Researcher: The surface this antibody Fv covers is a stretch of strands and loops, mixing hydrophobic and charged side chains, on a peptidyl-prolyl cis-trans isomerase from Actinomycetota.

The target is: MPVKKGDTVFVHYSGKLEDGMEFDSSEGRDPLAFEVGSGQVVLGFDEAVIGMEEGEKKDVTISPENGYGEYKQELMKDFSRSMLGTNQVTEGQTVQLQTPDDQVVSATVYKLSDDVVTFDFNHPLAGKTLCFEIELVGIK

The starting design is: VH: EVQLQQSGPDLVKPGASVKISCKTSGYTGTFYIYHWVKQSHGKSLEWIGGIDFYFGDTSYNQKFKDKATMTVDKSSSTGYMELRSLTSEDSAVYYCTRSHGLIYNSLIFEYWGQGTLVTVSS VL: DIQMTQTTSSLSASLGDRVTITCSASQGISYKLNWYQQKPDGTVKLLIYYTDTLASGVPSRFSGSGSGTDYSLTISNLEPEDIATYYCQQGKSSPPTFGGGTKLEIK

Folding the sequences together gives this model.
Amino acid sequence: MPVKKGDTVFVHYSGKLEDGMEFDSSEGRDPLAFEVGSGQVVLGFDEAVIGMEEGEKKDVTISPENGYGEYKQELMKDFSRSMLGTNQVTEGQTVQLQTPDDQVVSATVYKLSDDVVTFDFNHPLAGKTLCFEIELVGIK
Amino acid sequence: EVQLQQSGPDLVKPGASVKISCKTSGYTGTFYIYHWVKQSHGKSLEWIGGIDFYFGDTSYNQKFKDKATMTVDKSSSTGYMELRSLTSEDSAVYYCTRSHGLIYNSLIFEYWGQGTLVTVSS
Amino acid sequence: DIQMTQTTSSLSASLGDRVTITCSASQGISYKLNWYQQKPDGTVKLLIYYTDTLASGVPSRFSGSGSGTDYSLTISNLEPEDIATYYCQQGKSSPPTFGGGTKLEIK
């Protein structure tokens, strides 16, 4: 029976960005299990498995709208470099920042200058087109 | 074979902090979540939180949000958890464990470290 | 939070026995129930995920079943290496929560 909303599916997958960089894979692991249409995975992945039959392999391209959303420039924020103290950071590094209410948030160091550090608070895959290979291993 | 190797054991004084490491070996991929789990003597397992290894995104059990801080070091394939303001109630075995990466909100703990005994003594 | 209950904290059985360990949730968890084995030396491994799917390398004498709030782990032919404490864990909602464990001993 083809996959429908509400089914639990078991899949193998690999996910790559448009430039070929792999960002996720089930290779060497047990298959990923999820309920279709439950919001456990991004919308584009959920939609891609509907209608698949057991053993089927499918390539899908997922736009940001159906993935992790659009990139938001307002989440790119400048701070004084003095907030780093003596800590050494490099551009592209993910850091953990404590907010005034003791929440921990992640950000990427986007740019360093002598006086300013720019943090990017977007989800790492925001604005990215996602290219998946999906193999349906089973339906329960 | 994937292995998670934890630091410790640790003997610490009340009010201090401790930082536990968890190093992955036998795996070349980068997309997984480190989780930390507490086991107090004579009690069940409690999930502390999870941190995405590649992206650094965190999720904390509300009970531990003021106690624990998780970080990762991608260059050494190592996750860390720091426990602060230690009291005798923090004496426990702490496990690191791993799940799938971000595309699935996986709460299936596939691989486990050997555990780290933390003892807080006056 | 979803509470997980293993009402049997300790269980004795003979080698070769069929053993069943039960676990209940405070609300429906839609098969998102995992089982872990903790050996006496403290090592932990995943046995079963999503109610009845065996993790890689787990012997076929282990099986899982259940639905809704009620789940079980069965060992069909108890062996000496099965001396351990068994924990259920729900993965339906955050925070994931564990049962209190069932310690299995050989008579």

Modeller: The structures and binding effects here all come from computation, so experiments might show something different. Numbering is sequential along each chain. Antibody residues are marked heavy or light, and the rest belong to the target.

Researcher: What comes of heavy asparagine 105 to isoleucine with light tyrosine 50 to aspartate?

Modeller: Predicted affinity is lower, so the start remains the running best. Heavy Asn105 in CDR-H3 has no stable contact, while light Tyr50 in CDR-L2 hydrogen-bonds to Thr8 and rests against Phe10 and Ala33. Losing that ring may hurt, but the mutant cannot be placed reliably, and either mutation could be responsible.

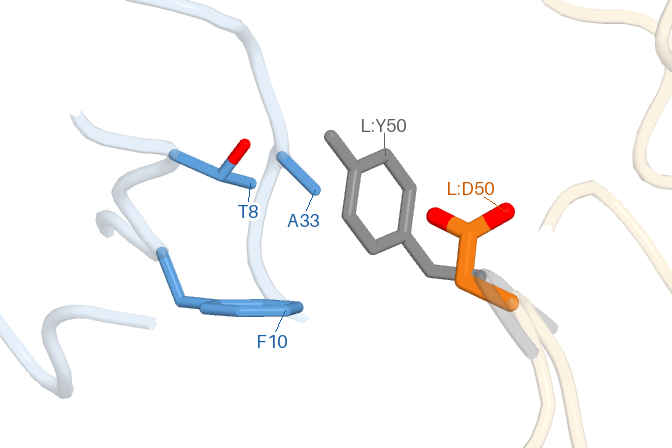
Light tyrosine 50 to aspartate, with the old side chain gray, the new one orange, and target Thr8, Phe10 and Ala33 blue. Each close-up shows one of several predicted models, with close polar atoms joined by dashes; the text follows the consensus of the predictions, so the two can differ.

Researcher: And heavy glutamate 110 to arginine, in CDR-H3?

Modeller: It is computed to be unfavorable and is dropped. The glutamate grazes Arg29 and Asp30. An arginine might repel Arg29, already near heavy Arg98, though there is no dependable structure to support this.

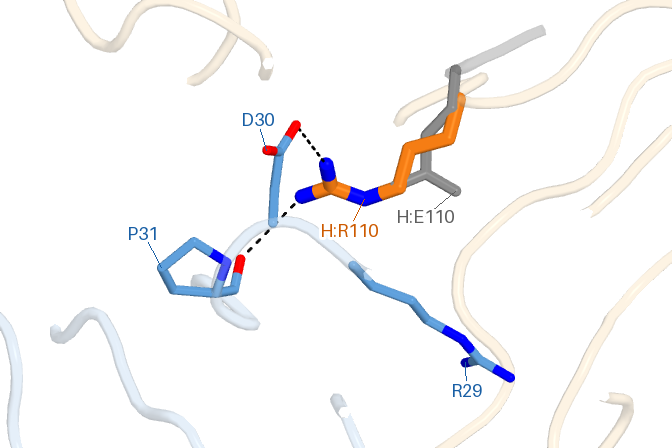
Heavy glutamate 110 to arginine, beside target Arg29, Asp30 and Pro31.

Researcher: What about light threonine 53 to tryptophan, in CDR-L2?

Modeller: Predicted affinity is much higher, making this the running best. Threonine touches Phe10 and hydrogen-bonds to Lys140. Tryptophan gives up that bond but spreads across Phe10, Pro31, Val137, Gly138 and Lys140. Its broad ring probably buries surface that threonine cannot reach. Some heavy-chain contacts also shift.

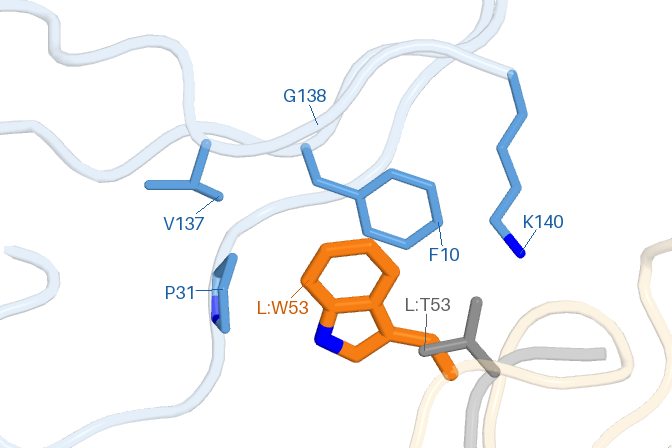
Light threonine 53 to tryptophan, with target Phe10, Pro31, Val137, Gly138 and Lys140.

Researcher: How does heavy tyrosine 27 to tryptophan fare with light tyrosine 50 to phenylalanine?

Modeller: The step is computed to be neutral, and neither is kept. In CDR-H1, heavy Trp27 still leans on Arg29 but loses hydrogen bonds to it and Asp24. Light Phe50 loses the bond to Thr8, stays against Thr8 and Phe10, and reaches Lys140. Gains elsewhere, including a salt bridge from light Lys32 to Glu35, may compensate.

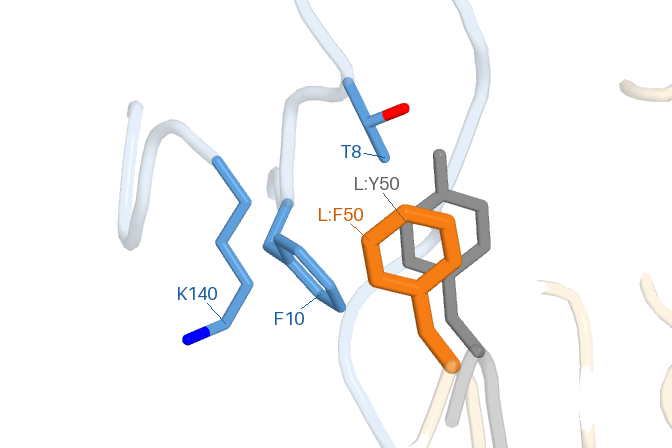
Light tyrosine 50 to phenylalanine, near target Thr8, Phe10 and Lys140.

Researcher: And heavy phenylalanine 55 to tyrosine with light serine 56 to proline?

Modeller: That pair is computed to be strongly unfavorable and is discarded. Heavy Phe55 in CDR-H2 nestles against Tyr68, His123, Pro124 and Leu125, while the backbone of light Ser56 hydrogen-bonds to Asp30. An added hydroxyl may fit poorly, and proline lacks a backbone hydrogen to donate, but the mutant's placement is too uncertain to say which matters.

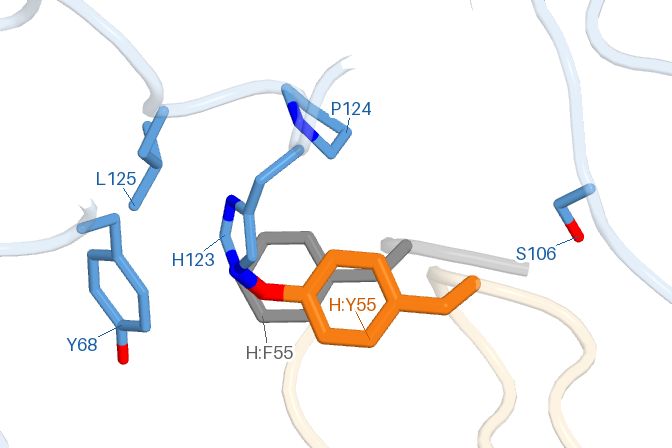
Heavy phenylalanine 55 to tyrosine, with target Tyr68, His123, Pro124 and Leu125.

Researcher: What does light leucine 54 to arginine do in CDR-L2?

Modeller: Predicted affinity is about the same, so the running best stands. Leucine only brushes Asp30, and arginine finds no lasting partner, suggesting a peripheral position. Heavy His100 and heavy Tyr111 gain contact with Arg29, without evident benefit.

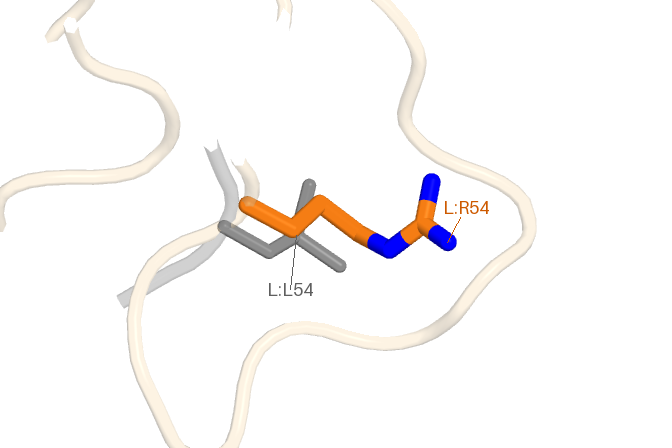
Light leucine 54 to arginine, with no target residue close enough to draw.

Researcher: How about heavy tyrosine 104 to phenylalanine with light aspartate 52 to tyrosine?

Modeller: Predicted affinity is much lower, and both are dropped. Heavy Tyr104 in CDR-H3 lies against Gln40, Val41 and Tyr68, sharing a backbone hydrogen bond with Gln40. Light Asp52 forms a salt bridge with Lys140. Removing that charge is a plausible cost, but the missing hydroxyl could matter too, and the mutant has no trustworthy structure.

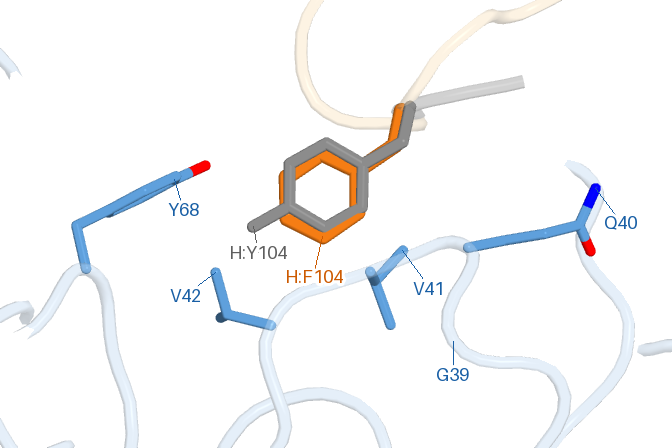
Heavy tyrosine 104 to phenylalanine, near target Gln40, Val41 and Tyr68.

Researcher: And heavy phenylalanine 31 to valine with heavy threonine 58 to serine?

Modeller: Together they leave predicted affinity essentially unchanged and are not adopted. Heavy Val31 in CDR-H1 holds Phe23 and Asp24 but no longer reaches Leu125. In CDR-H2, heavy Ser58 turns a glancing contact with Gln96 into a hydrogen bond. The effects may cancel, or both may be small.

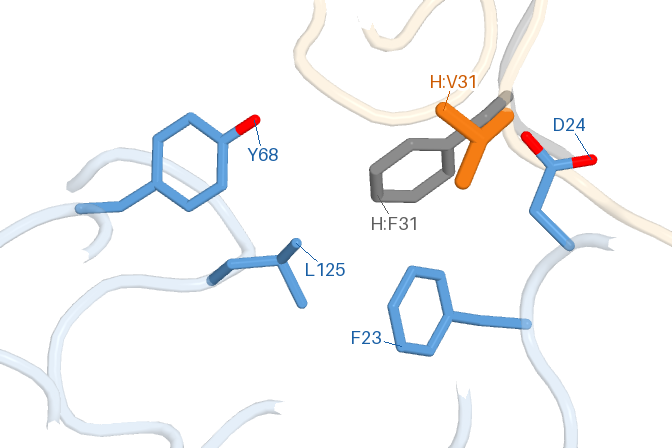
Heavy phenylalanine 31 to valine, with target Phe23, Asp24 and Leu125.

Researcher: What follows from heavy phenylalanine 31 to leucine with heavy phenylalanine 55 to serine?

Modeller: This step is computed to be favorable, and both join the running best. Heavy Leu31 preserves the contacts with Phe23, Asp24 and Leu125, so an aliphatic chain seems sufficient. Heavy Ser55 gives up the ring's packing and merely skims Thr94, Ser106, His123 and Pro124. The contacts do not explain the gain, and neither mutation can be credited alone.

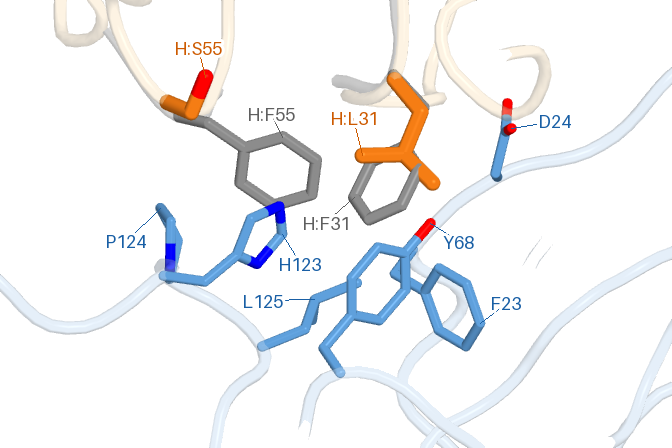
Heavy phenylalanine 31 to leucine and heavy phenylalanine 55 to serine, with target Phe23, Asp24, His123, Pro124 and Leu125.

Researcher: And heavy glycine 29 to serine, in CDR-H1?

Modeller: It is computed to be neutral, so glycine stays. Either residue makes only faint contact with Phe23 and Asp24, so the hydroxyl apparently adds little.

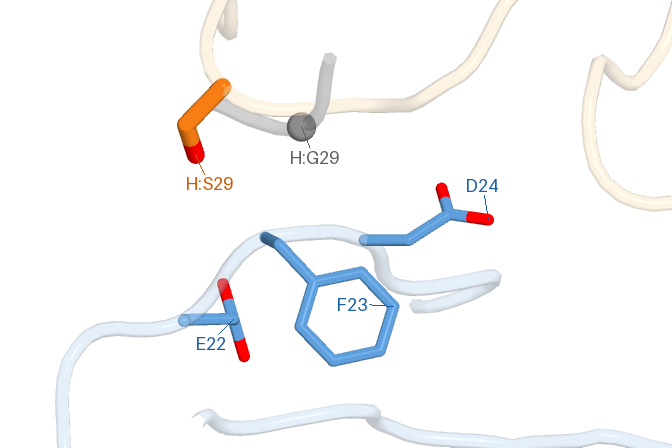
Heavy glycine 29 to serine, beside target Glu22, Phe23 and Asp24.

Researcher: What about heavy isoleucine 103 to valine, in CDR-H3?

Modeller: Predicted affinity holds level, and isoleucine is retained. The shorter valine still meets Leu32 and Gln40 but loses Phe34, which suggests that contact contributes little.

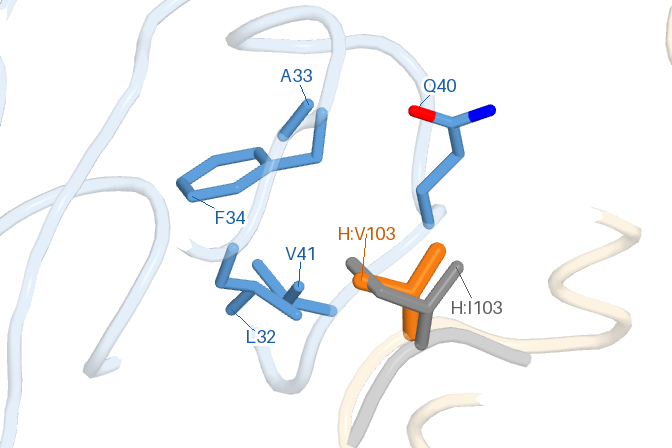
Heavy isoleucine 103 to valine, near target Leu32, Phe34 and Gln40.

Researcher: And next to it, heavy leucine 102 to threonine?

Modeller: Predicted affinity is far lower, so leucine remains. It sits among Tyr13, Leu32, Phe45 and Phe132, a hydrophobic pocket. Threonine trades that packing for a hydrogen bond to Asp24, probably a poor return for the lost burial. Other contacts rearrange too, with heavy Thr30 and heavy Gly56 losing backbone bonds to Phe23 and Gln96, respectively.

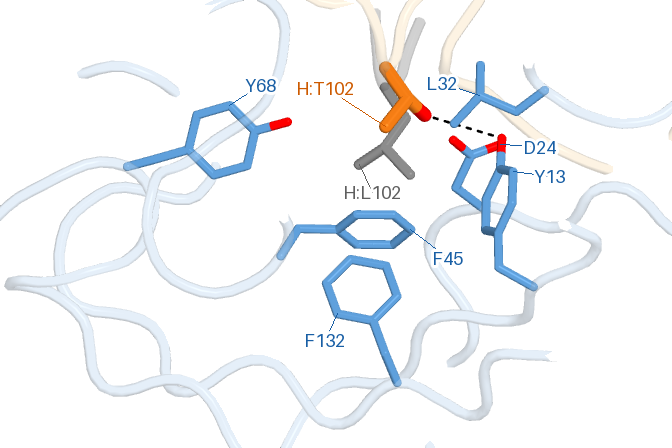
Heavy leucine 102 to threonine, with target Tyr13, Asp24, Leu32, Phe45 and Phe132.

Researcher: How does light lysine 32 to tyrosine fare in CDR-L1?

Modeller: The mutation is computed to be neutral and is left out. Lysine scarcely reaches Glu35 in the running best, whereas tyrosine hydrogen-bonds to Glu35 and Gln40. Those bonds may only replace ones made with water.

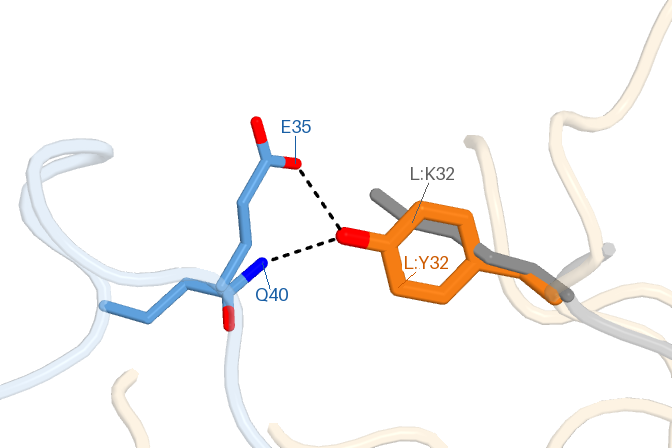
Light lysine 32 to tyrosine, beside target Glu35 and Gln40.

Researcher: And heavy tyrosine 54 to leucine, in CDR-H2?

Modeller: Predicted affinity is much higher, and this becomes the running best. Leucine keeps the contacts with Pro124 and Leu125 and releases His123. Elsewhere, heavy Tyr27 swaps its bond to Arg29 for the Ser25 backbone, heavy His100 bonds to the Asp30 backbone, heavy Glu110 settles against Arg29, and heavy Leu31 leaves Leu125. The smaller side chain may let the loops seat better, since its own contacts do not explain the gain.

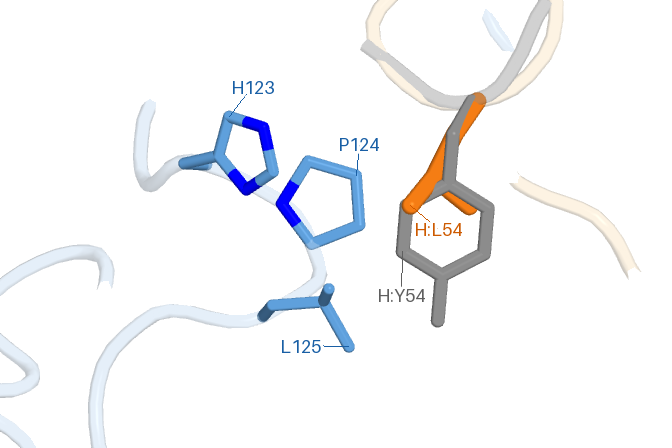
Heavy tyrosine 54 to leucine, with target His123, Pro124 and Leu125.

Researcher: Which design is best overall?

Modeller: The one carrying light Trp53, heavy Leu31, heavy Ser55 and heavy Leu54. Its predicted affinity is far higher than the start's, and its interface is modelled with confidence.

Its sequence is: VH: EVQLQQSGPDLVKPGASVKISCKTSGYTGTLYIYHWVKQSHGKSLEWIGGIDFLSGDTSYNQKFKDKATMTVDKSSSTGYMELRSLTSEDSAVYYCTRSHGLIYNSLIFEYWGQGTLVTVSS VL: DIQMTQTTSSLSASLGDRVTITCSASQGISYKLNWYQQKPDGTVKLLIYYTDWLASGVPSRFSGSGSGTDYSLTISNLEPEDIATYYCQQGKSSPPTFGGGTKLEIK

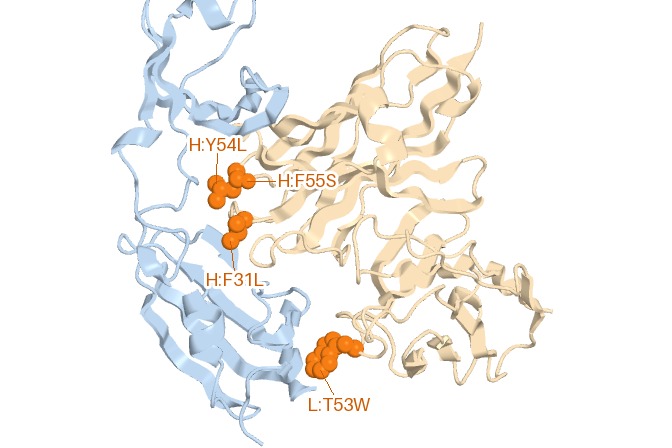
The whole final complex, with the target pale blue, the binder pale orange, and side chains that differ from the start as orange spheres.

Researcher: So what does this target want from a binder?

Modeller: The predictions favor well-fitted hydrophobic side chains: leucine at heavy 102 in the Tyr13 pocket, a broad aromatic at light 53 over Phe10 and Pro31, and leucine over tyrosine at heavy 54 against Pro124 and Leu125. Heavy Leu31 and heavy Ser55 are favored as a pair.

They argue against a small polar residue at heavy 102 and a positive charge at heavy 110, where glutamate ends up salt-bridged to Arg29. More tentatively, from paired mutations, they favor keeping a ring at light 50, aspartate at light 52, serine at light 56 and tyrosine at heavy 104. Extra hydrogen bonds from loosely contacting positions bring little predicted benefit.